Side-chain changes in a minibinder modelled against a Microbacterium SRPBCC protein

A tryptophan on one of the target's strands is the landmark of this site, which also takes in neighbouring loops and helices. The target is an SRPBCC domain-containing protein from an unclassified Microbacterium, possibly a single domain of it, and the binder has 63 residues and three helices. All structures and binding outcomes here are computational estimates, and none has been measured.

Target sequence: MADNVARADIDVEASPEKVWDIITTHASDVNFGAAVESDWTPGSPIVWRGEWNGKSFEDRGEIIEVERPRRLVLTHYSPMSGAEDTPENRHRLTYELSERDSGTHIEFTQDGNASESARAESEKNWRQHLAAVKEQAES

Starting binder: GNKYYLSSLSILALIKKLRKHAKENGEDIEEVEEAIEALADADPEERQKLFEYFVEYLDEKEQ

Structure prediction before any mutation:
Amino acid sequence: MADNVARADIDVEASPEKVWDIITTHASDVNFGAAVESDWTPGSPIVWRGEWNGKSFEDRGEIIEVERPRRLVLTHYSPMSGAEDTPENRHRLTYELSERDSGTHIEFTQDGNASESARAESEKNWRQHLAAVKEQAES
Amino acid sequence: GNKYYLSSLSILALIKKLRKHAKENGEDIEEVEEAIEALADADPEERQKLFEYFVEYLDEKEQ
């Protein structure tokens, strides 16, 4: 089976460095209310922590590549999926930032979606994330 | 192989959309909070079905 790749992009009226700092921030508004913990070092962990109805949930991953302000690659896994945490069950997430005349273009991808429905829903969620990054960077 | 991978982030994103929809349309917030509790309490298979149901619900309302 081929992996279904979710893709999202956005144009932001801010420098790549500012956009990068927003993406790597712990601000809840850009991460759906989740706190993010990472030292942003290749090989080190990243944790997303969320809560609803008194229950705490954690997603986790690993930082793979960091080339500030152009490229960030990391992995993502959630116990909510019901899958075991193995390398083949992790999603690979990629941010690519490039300069434009008036700011920054962000391209984002997530692989490892098991179906077209999962891919489409992931794509909607990451567009929402990118919109939050734009809003914060431009404010 | 890989299967559909529901995540805490996708659930949080859905919850945010459900609450926003209810607020903007004057809908009963208690019913939304009950739906969110069901998502939290469901096993993974049931949670995925509920998630997909609410995604379709919101898609219909956005048309």
């Amino acid at each position: 089976m081929a992996d279904n790749v979710a893709r999202a992009d956005i144009d932001v009226e801010a420098s790549p460095e500012k956009v990068w700092d927003i993406i790597t921030t712990h601000a809840s508004d850009v991460n759906f209310g989740a706190a993010v913990e990472s030292d942003w070092t290749p090989g080190s962990p990243i944790v997303w922590r969320g809560e609803w109805n008194g229950k705490s949930f954690e997603d986790r991953g690993e930082i793979i590549e960091v080339e500030r302000p152009r490229r960030l690659v990391l992995t993502h896994y959630s116990p909510m999926s019901g899958a075991e945490d193995t390398p083949e069950n992790r999603h690979r997430l990629t941010y690519e930032l490039s300069e434009r005349d008036s700011g920054t273009h962000i391209e984002f991808t997530q692989d490892g979606n098991a179906s077209e429905s999962a891919r489409a829903e992931s794509e909607k969620n990451w567009r929402q994330h990118l919109a939050a990054v734009k809003e914060q960077a431009e404010s | 192989g890989n299967k559909y991978y529901l995540s805490s982030l996708s659930i949080l994103a859905l919850i945010k959309k459900l609450r926003k929809h209810a607020k903007e349309n004057g809908e009963d917030i208690e019913e939304v909070e009950e739906a969110i509790e069901a998502l939290a309490d469901a096993d993974p298979e049931e949670r995925q079905k509920l998630f997909e149901y609410f995604v379709e619900y919101l898609d219909e309302k956005e048309q």

In the starting model, the binder's first helix lies against target Phe32, Trp48, Trp52 and Met80. Its second helix meets target Trp52 and Lys55, and its third reaches target Met80, Glu121 and Lys124. Each trial changes the best design so far and is compared with it.

Trial 1. Leu6Ile with Asp59Ala is predicted to be neutral. In the binder's opening loop, residue 6 keeps its hydrogen bond to target Ser81, which joins the two backbones and needs no particular side chain. Ala59, in the third helix, gives up a salt bridge to target Lys124, suggesting that this charge pair is dispensable. The starting design is retained.

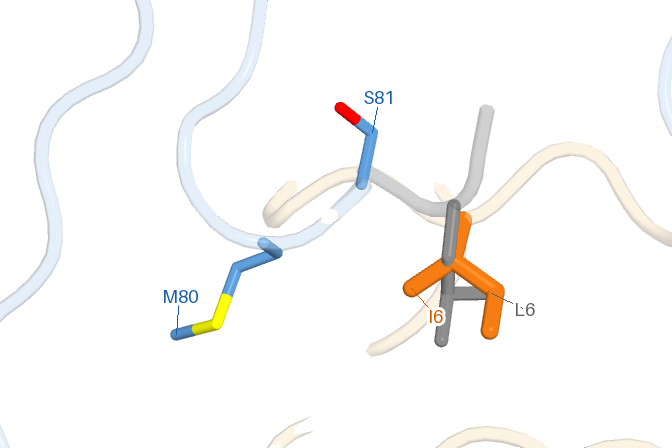
Leu6Ile beside target Met80 and Ser81, with the old side chain gray, the new one orange and target residues blue. These views use one predicted model apiece and draw its polar contacts as dashes; the text goes by what most predictions agree on, which may be fewer bonds.

Trial 2. Leu12Ala leaves computed binding about the same. In the first helix, Leu12 rests on target Phe32, Ala34 and Trp52, whereas alanine only grazes the two rings, and binder Val11's starting counterpart, isoleucine, loses target Met80. The contacts do not explain why shedding this nonpolar packing costs so little. Leucine stays.

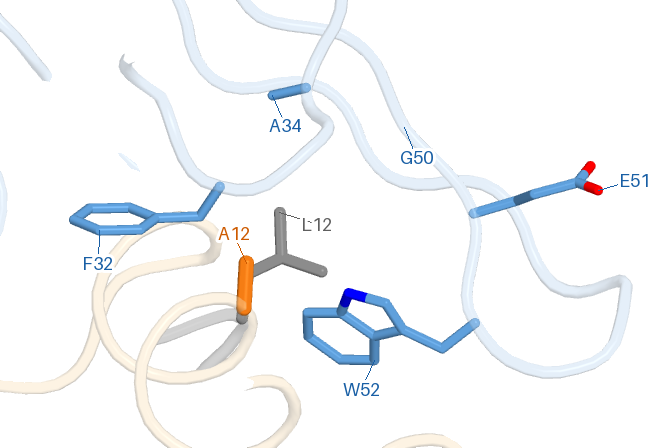
Leu12Ala with target Phe32, Ala34 and Trp52.

Trial 3. Asp41Glu is expected neither to help nor to hurt. Both acids form a salt bridge from the second helix to target Lys55, whose flexible side chain presumably accommodates the extra length. The change is not kept.

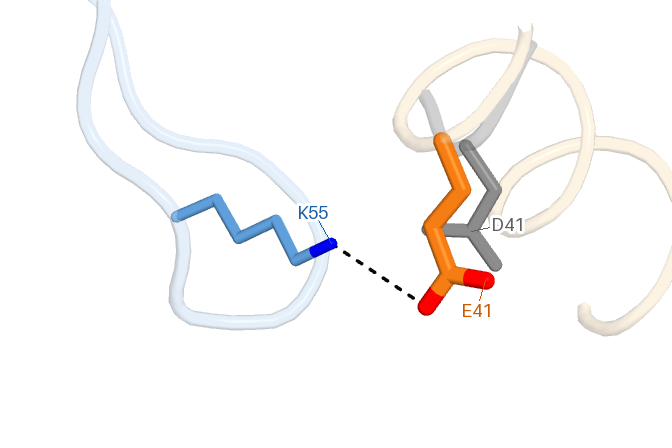
Asp41Glu next to target Lys55.

Trial 4. Lys16Tyr and Ile36Glu together have no clear effect on predicted binding. Lysine and tyrosine both only brush the target from the first helix, near its Gln128. In the second helix, Ile36 lies against target Trp52, while the more polar glutamate hardly reaches it, so this packing appears not to be essential. Both changes are dropped.

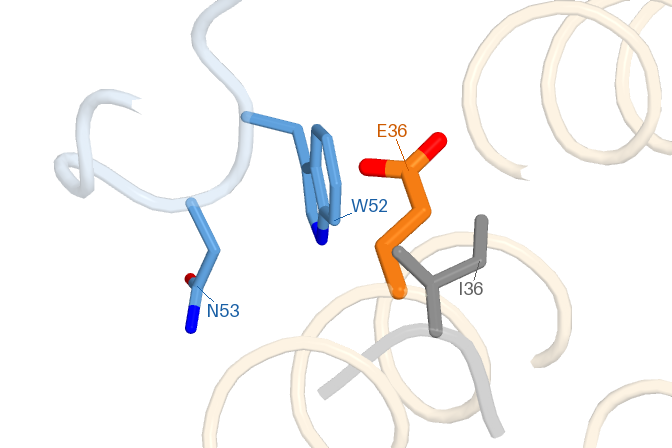
Ile36Glu near target Trp52 and Asn53.

Trial 5. Lys3Met is predicted to be neutral. The lysine, in the opening loop, has no persistent partner, and methionine only skims target Ser81 and Ala114. Little is lost or gained, and lysine remains.

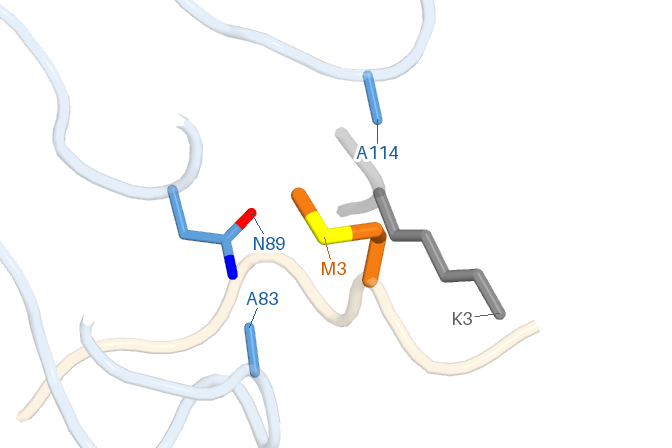
Lys3Met with target Ala83, Asn89 and Ala114.

Trial 6. With Tyr4Leu, computed binding holds level. Leucine sits more closely against target Ser81 than the loop's tyrosine does, but a small polar residue probably offers it little nonpolar surface to bury. The starting design remains the best so far.

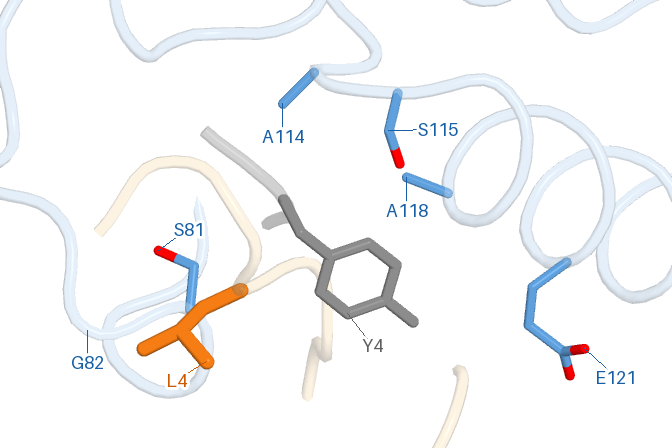
Tyr4Leu among target Ser81, Gly82, Ala114 and Ala118.

Trial 7. Ser7Leu with Ala40Asp is predicted to destabilize the complex. No reliable binding arrangement emerges, so the new contacts are unknown. Beforehand, Ser7, just ahead of the first helix, lightly touches target Asp59, His76, Ser78 and Met80, and Ala40, in the second helix, rests on target Trp52. Leucine may crowd the former spot, or aspartate may put a charge against the tryptophan; the two effects cannot be separated. Neither change is kept.

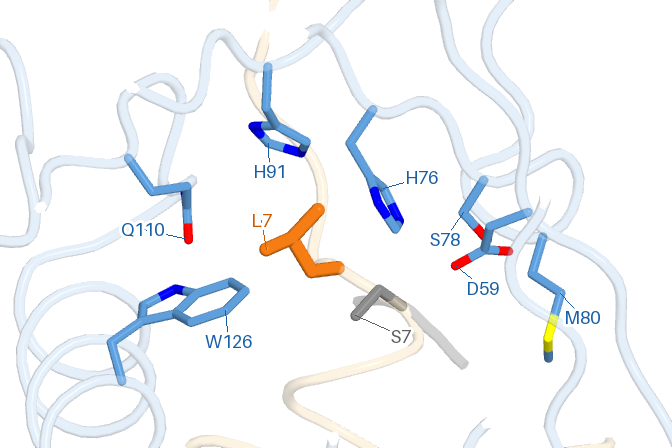
Ser7Leu with target Asp59, His76, Ser78 and Met80.

Trial 8. Ile11Met with Val55Ala is predicted to bind about as well as the starting design. Methionine preserves the first helix's packing on target Trp52 and Met80, as might be expected of another nonpolar side chain. Ala55, in the third helix, largely withdraws from target Glu121 at no apparent cost. The pair is set aside.

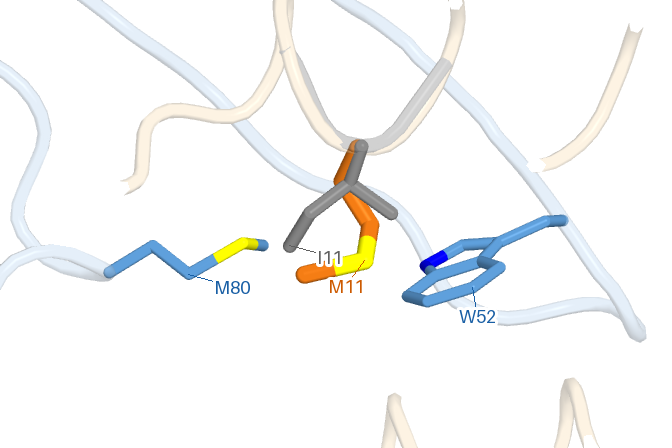
Ile11Met beside target Trp52 and Met80.

Trial 9. Ser8Leu with Ile11Val is predicted to be beneficial. At the start of the first helix, Ser8 hydrogen-bonds to target Asp59 through its side chain, and to target Asp59 and Ser78 through its backbone. Leucine keeps the backbone bonds and nestles against target Trp48, Arg49, Gly50, Trp52, Phe57, Asp59 and Met80. Val11 retains the contacts of isoleucine, and binder Leu9 gains target Trp126. Filling an aromatic-lined hollow is the likeliest explanation, although Leu8 is not tested alone. Both changes enter the best design so far.

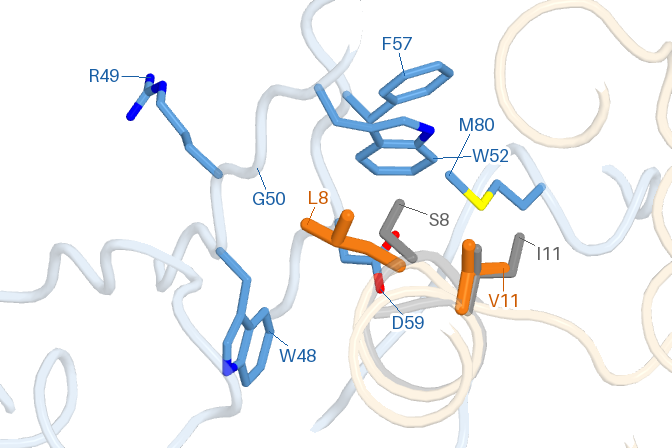
Ser8Leu and Ile11Val with target Trp48, Trp52, Phe57, Asp59 and Met80.

Trial 10. Leu8Pro with Lys17Arg is predicted to be strongly deleterious. The binder can no longer be placed with confidence. Proline would remove leucine's reach into the hollow, along with the backbone NH available for hydrogen bonding near target Asp59. That seems a likelier cause than exchanging one basic residue for another farther along the first helix, where Lys17 lies on target Gln128, but neither change is isolated. Both are discarded.

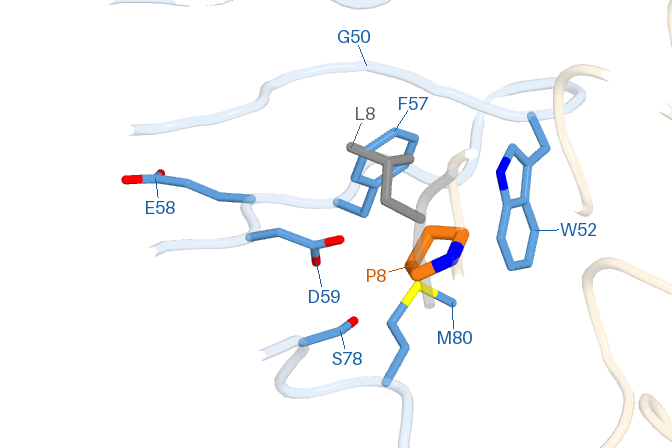
Leu8Pro with target Trp52, Phe57, Asp59 and Ser78.

Trial 11. Pro44Ala makes no appreciable difference to computed binding. Proline, early in the third helix, just grazes target Met80, and alanine does the same to target Met80 and Gly82, consistent with a peripheral position. Binder Leu8 also loses touch with target Met80, without evident penalty. Proline stays.

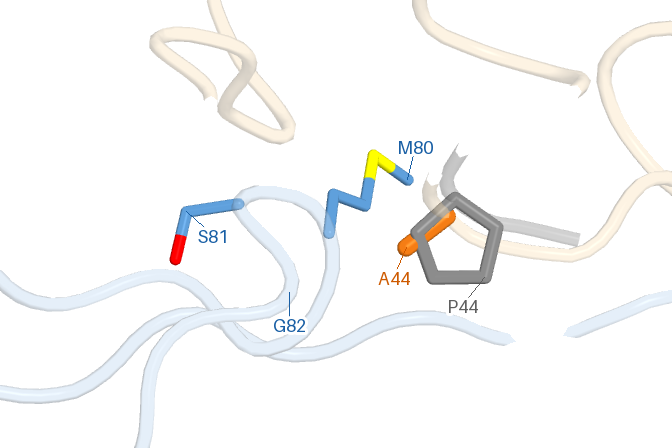
Pro44Ala near target Met80, Ser81 and Gly82.

Trial 12. Phe51Asp with Val55Asp is predicted to be neutral. Both third-helix residues originally lie against target Glu121, and the aspartates bring like charges close to it. The salt bridge from binder Asp59 to target Lys124 disappears, as does the contact of binder Leu9 with target Trp126. Such tolerance suggests that this end of the third helix contributes little, perhaps because water screens the charges. The changes are not adopted.

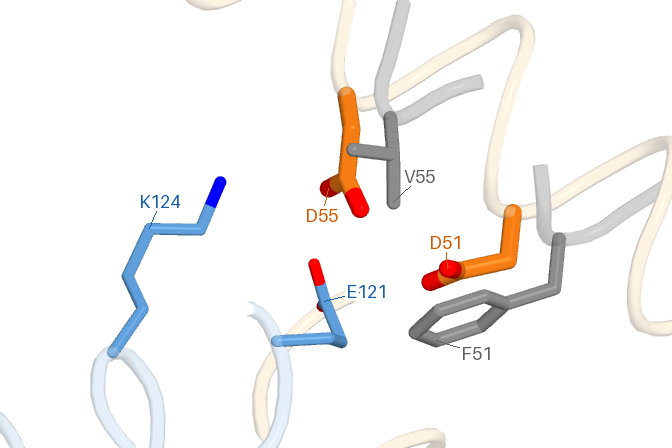
Phe51Asp and Val55Asp with target Glu121 and Lys124.

Trial 13. Arg47Met with Asp59Glu is expected to leave the complex about as stable as before. Methionine packs against target Met80, which arginine only brushes in the best design so far, and Glu59 maintains the salt bridge to target Lys124. Both third-helix changes are chemically compatible with their partners, but together they show no advantage and are dropped.

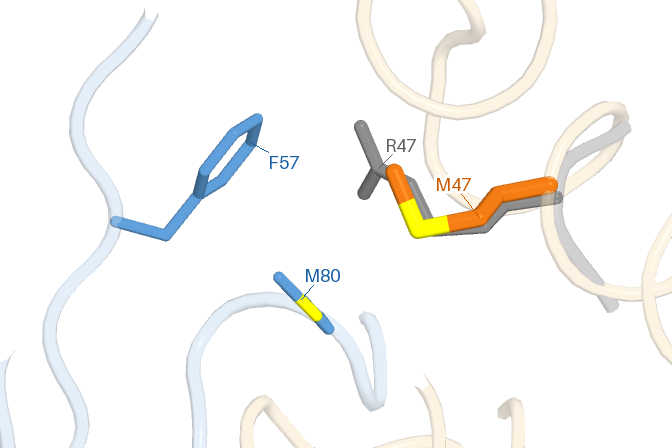
Arg47Met beside target Phe57 and Met80.

Trial 14. Tyr4Val does not appreciably shift predicted binding. Valine still rests on target Ser81 but lacks the backbone hydrogen bond that Tyr4 now makes to it. The first helix gains contacts with target Asp59 and Asn125 while losing Trp126, which may amount to an even exchange. Tyrosine is retained.

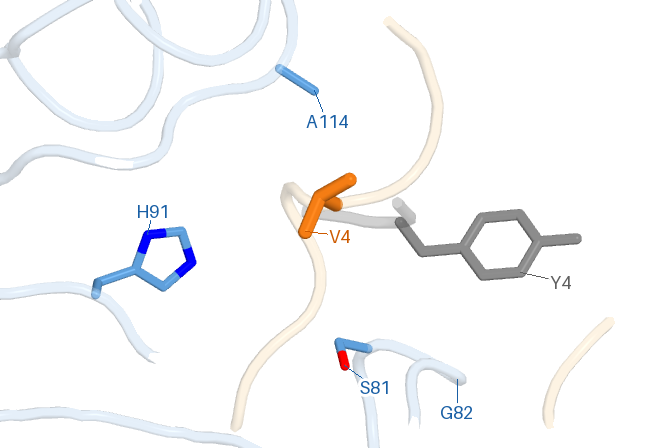
Tyr4Val with target Ser81, Gly82, His91 and Ala114.

Trial 15. With Leu8Asp and Asp41Asn, computed binding goes down. Asp8 hydrogen-bonds to target Trp52 and Ser78, but it loses leucine's packing on target Trp48, Arg49 and Gly50 and sits close to the like charge of target Asp59. Asn41 gives up the salt bridge to target Lys55, and binder Ile36 loses a backbone hydrogen bond to target Trp52. The new bonds apparently do not make up for these losses, though the share of each change is unknown. Neither is kept.

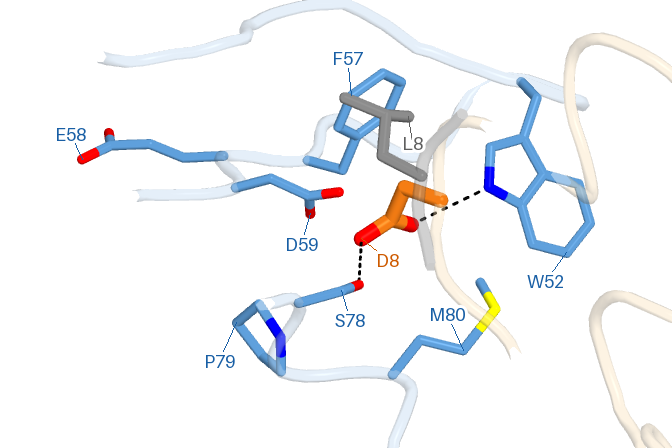
Leu8Asp with target Trp52, Phe57, Asp59 and Ser78.

Trial 16. Lys3Arg is predicted to be neutral. In the opening loop, lysine's hydrogen bond to target Asn89 gives way to arginine resting on target Ala83. As with methionine earlier, the side chain here seems to matter little, and lysine stays.

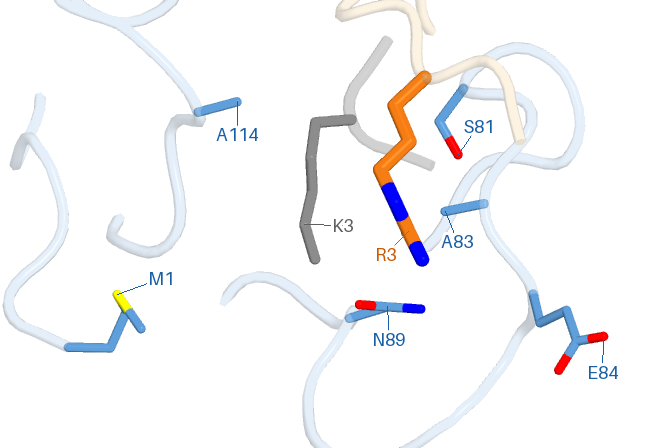
Lys3Arg near target Ala83, Glu84 and Asn89.

Trial 17. The design with Asn2Pro and Ile36Leu is predicted to bind more tightly. Neither residue at loop position 2 has a lasting target contact, and Leu36, like isoleucine, packs against target Trp52 and hydrogen-bonds to it through the backbone. The contacts therefore do not explain the gain. Proline might stiffen the loop, or leucine, a better helix former, might steady the second helix. Both changes are carried forward.

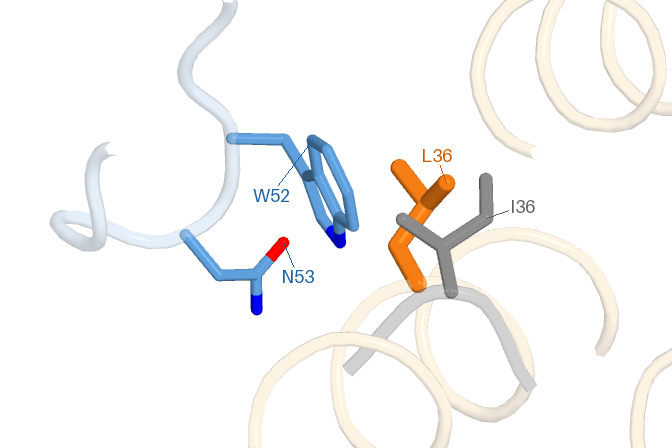
Ile36Leu beside target Trp52 and Asn53.

Trial 18. Lys17Glu is expected to help. Lysine only skims target Asn125 and Gln128, and glutamate has no stable partner, so no direct contact accounts for the gain. Elsewhere, binder Leu9, Pro44 and Arg47 settle against target Asn31, Gly82 and Met80, respectively, while backbone bonds to target Ser78 and from binder Leu6 to target Ser81 lapse. A negative charge may suit the neighbourhood of target Lys124, or the binder may simply sit differently. Glu17 joins the best design so far.

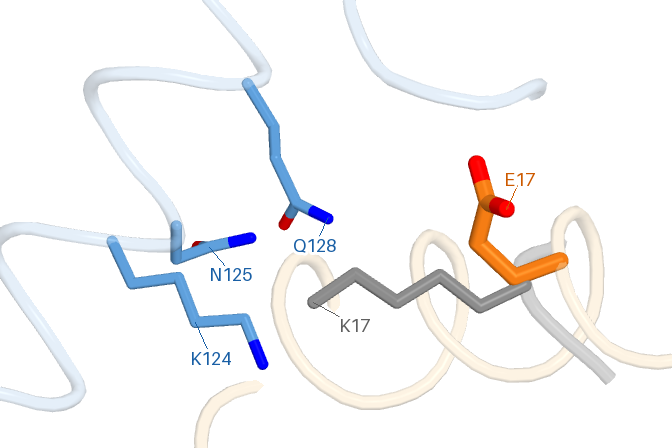
Lys17Glu with target Lys124, Asn125 and Gln128.

Trial 19. Tyr5His with Leu9Phe is predicted to destabilize the complex greatly. Loop residue 5 leaves target Ala118 and Glu121 for His91, Asn113 and Ala114, hydrogen-bonding to the target backbone at Gly112 and Ala114. In the first helix, Phe9 keeps target Phe32, Trp48 and Trp126 and adds His76, but loses Asn31 and a backbone bond to Asn125. Binder Leu8 also parts from target Trp52. The larger ring may displace the helix, or the rearranged loop may be responsible. Both changes are discarded.

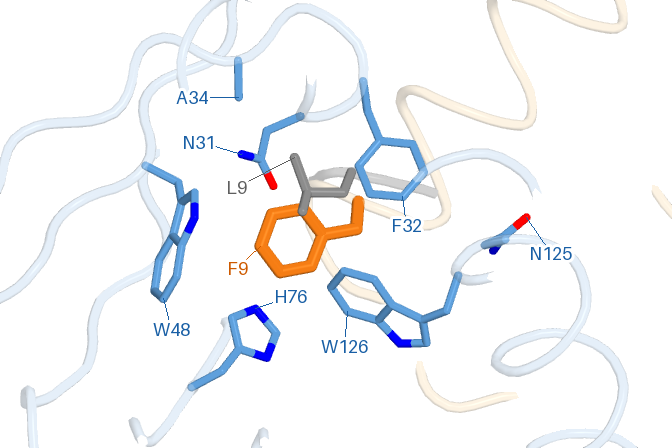
Leu9Phe among target Phe32, Trp48, His76 and Trp126.

The best design overall is that of trial 18, carrying Asn2Pro, Ser8Leu, Ile11Val, Lys17Glu and Ile36Leu. It is predicted to bind far more tightly than the starting design, and its interface is modelled with confidence.

Final binder: GPKYYLSLLSVLALIKELRKHAKENGEDIEEVEEALEALADADPEERQKLFEYFVEYLDEKEQ

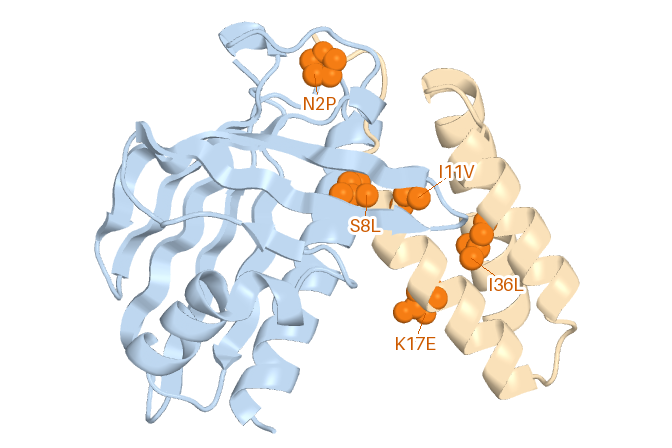
The final complex, with the target pale blue, the binder pale orange and side chains that differ from the start as orange spheres.

The predictions favor a binder whose first helix presents aliphatic side chains to the target's aromatic patch. Binder Leu8 fills the hollow formed by target Trp48, Trp52 and Phe57, with its backbone bonded to target Asp59, and binder Leu9 lies against target Phe32, Trp48 and Trp126. Binder Val11, Leu12, Ile15, Leu36 and Ala40 surround target Trp52, although positions 11, 12 and 36 tolerate some substitution. Glutamate is favored over lysine at binder position 17, and either acid at 41 can pair with target Lys55. Binder positions 3, 4, 44, 51, 55 and 59 appear permissive. The predictions argue against proline or aspartate at 8, leucine at 7 with aspartate at 40, and histidine at 5 with phenylalanine at 9, though each of these warnings rests on paired changes.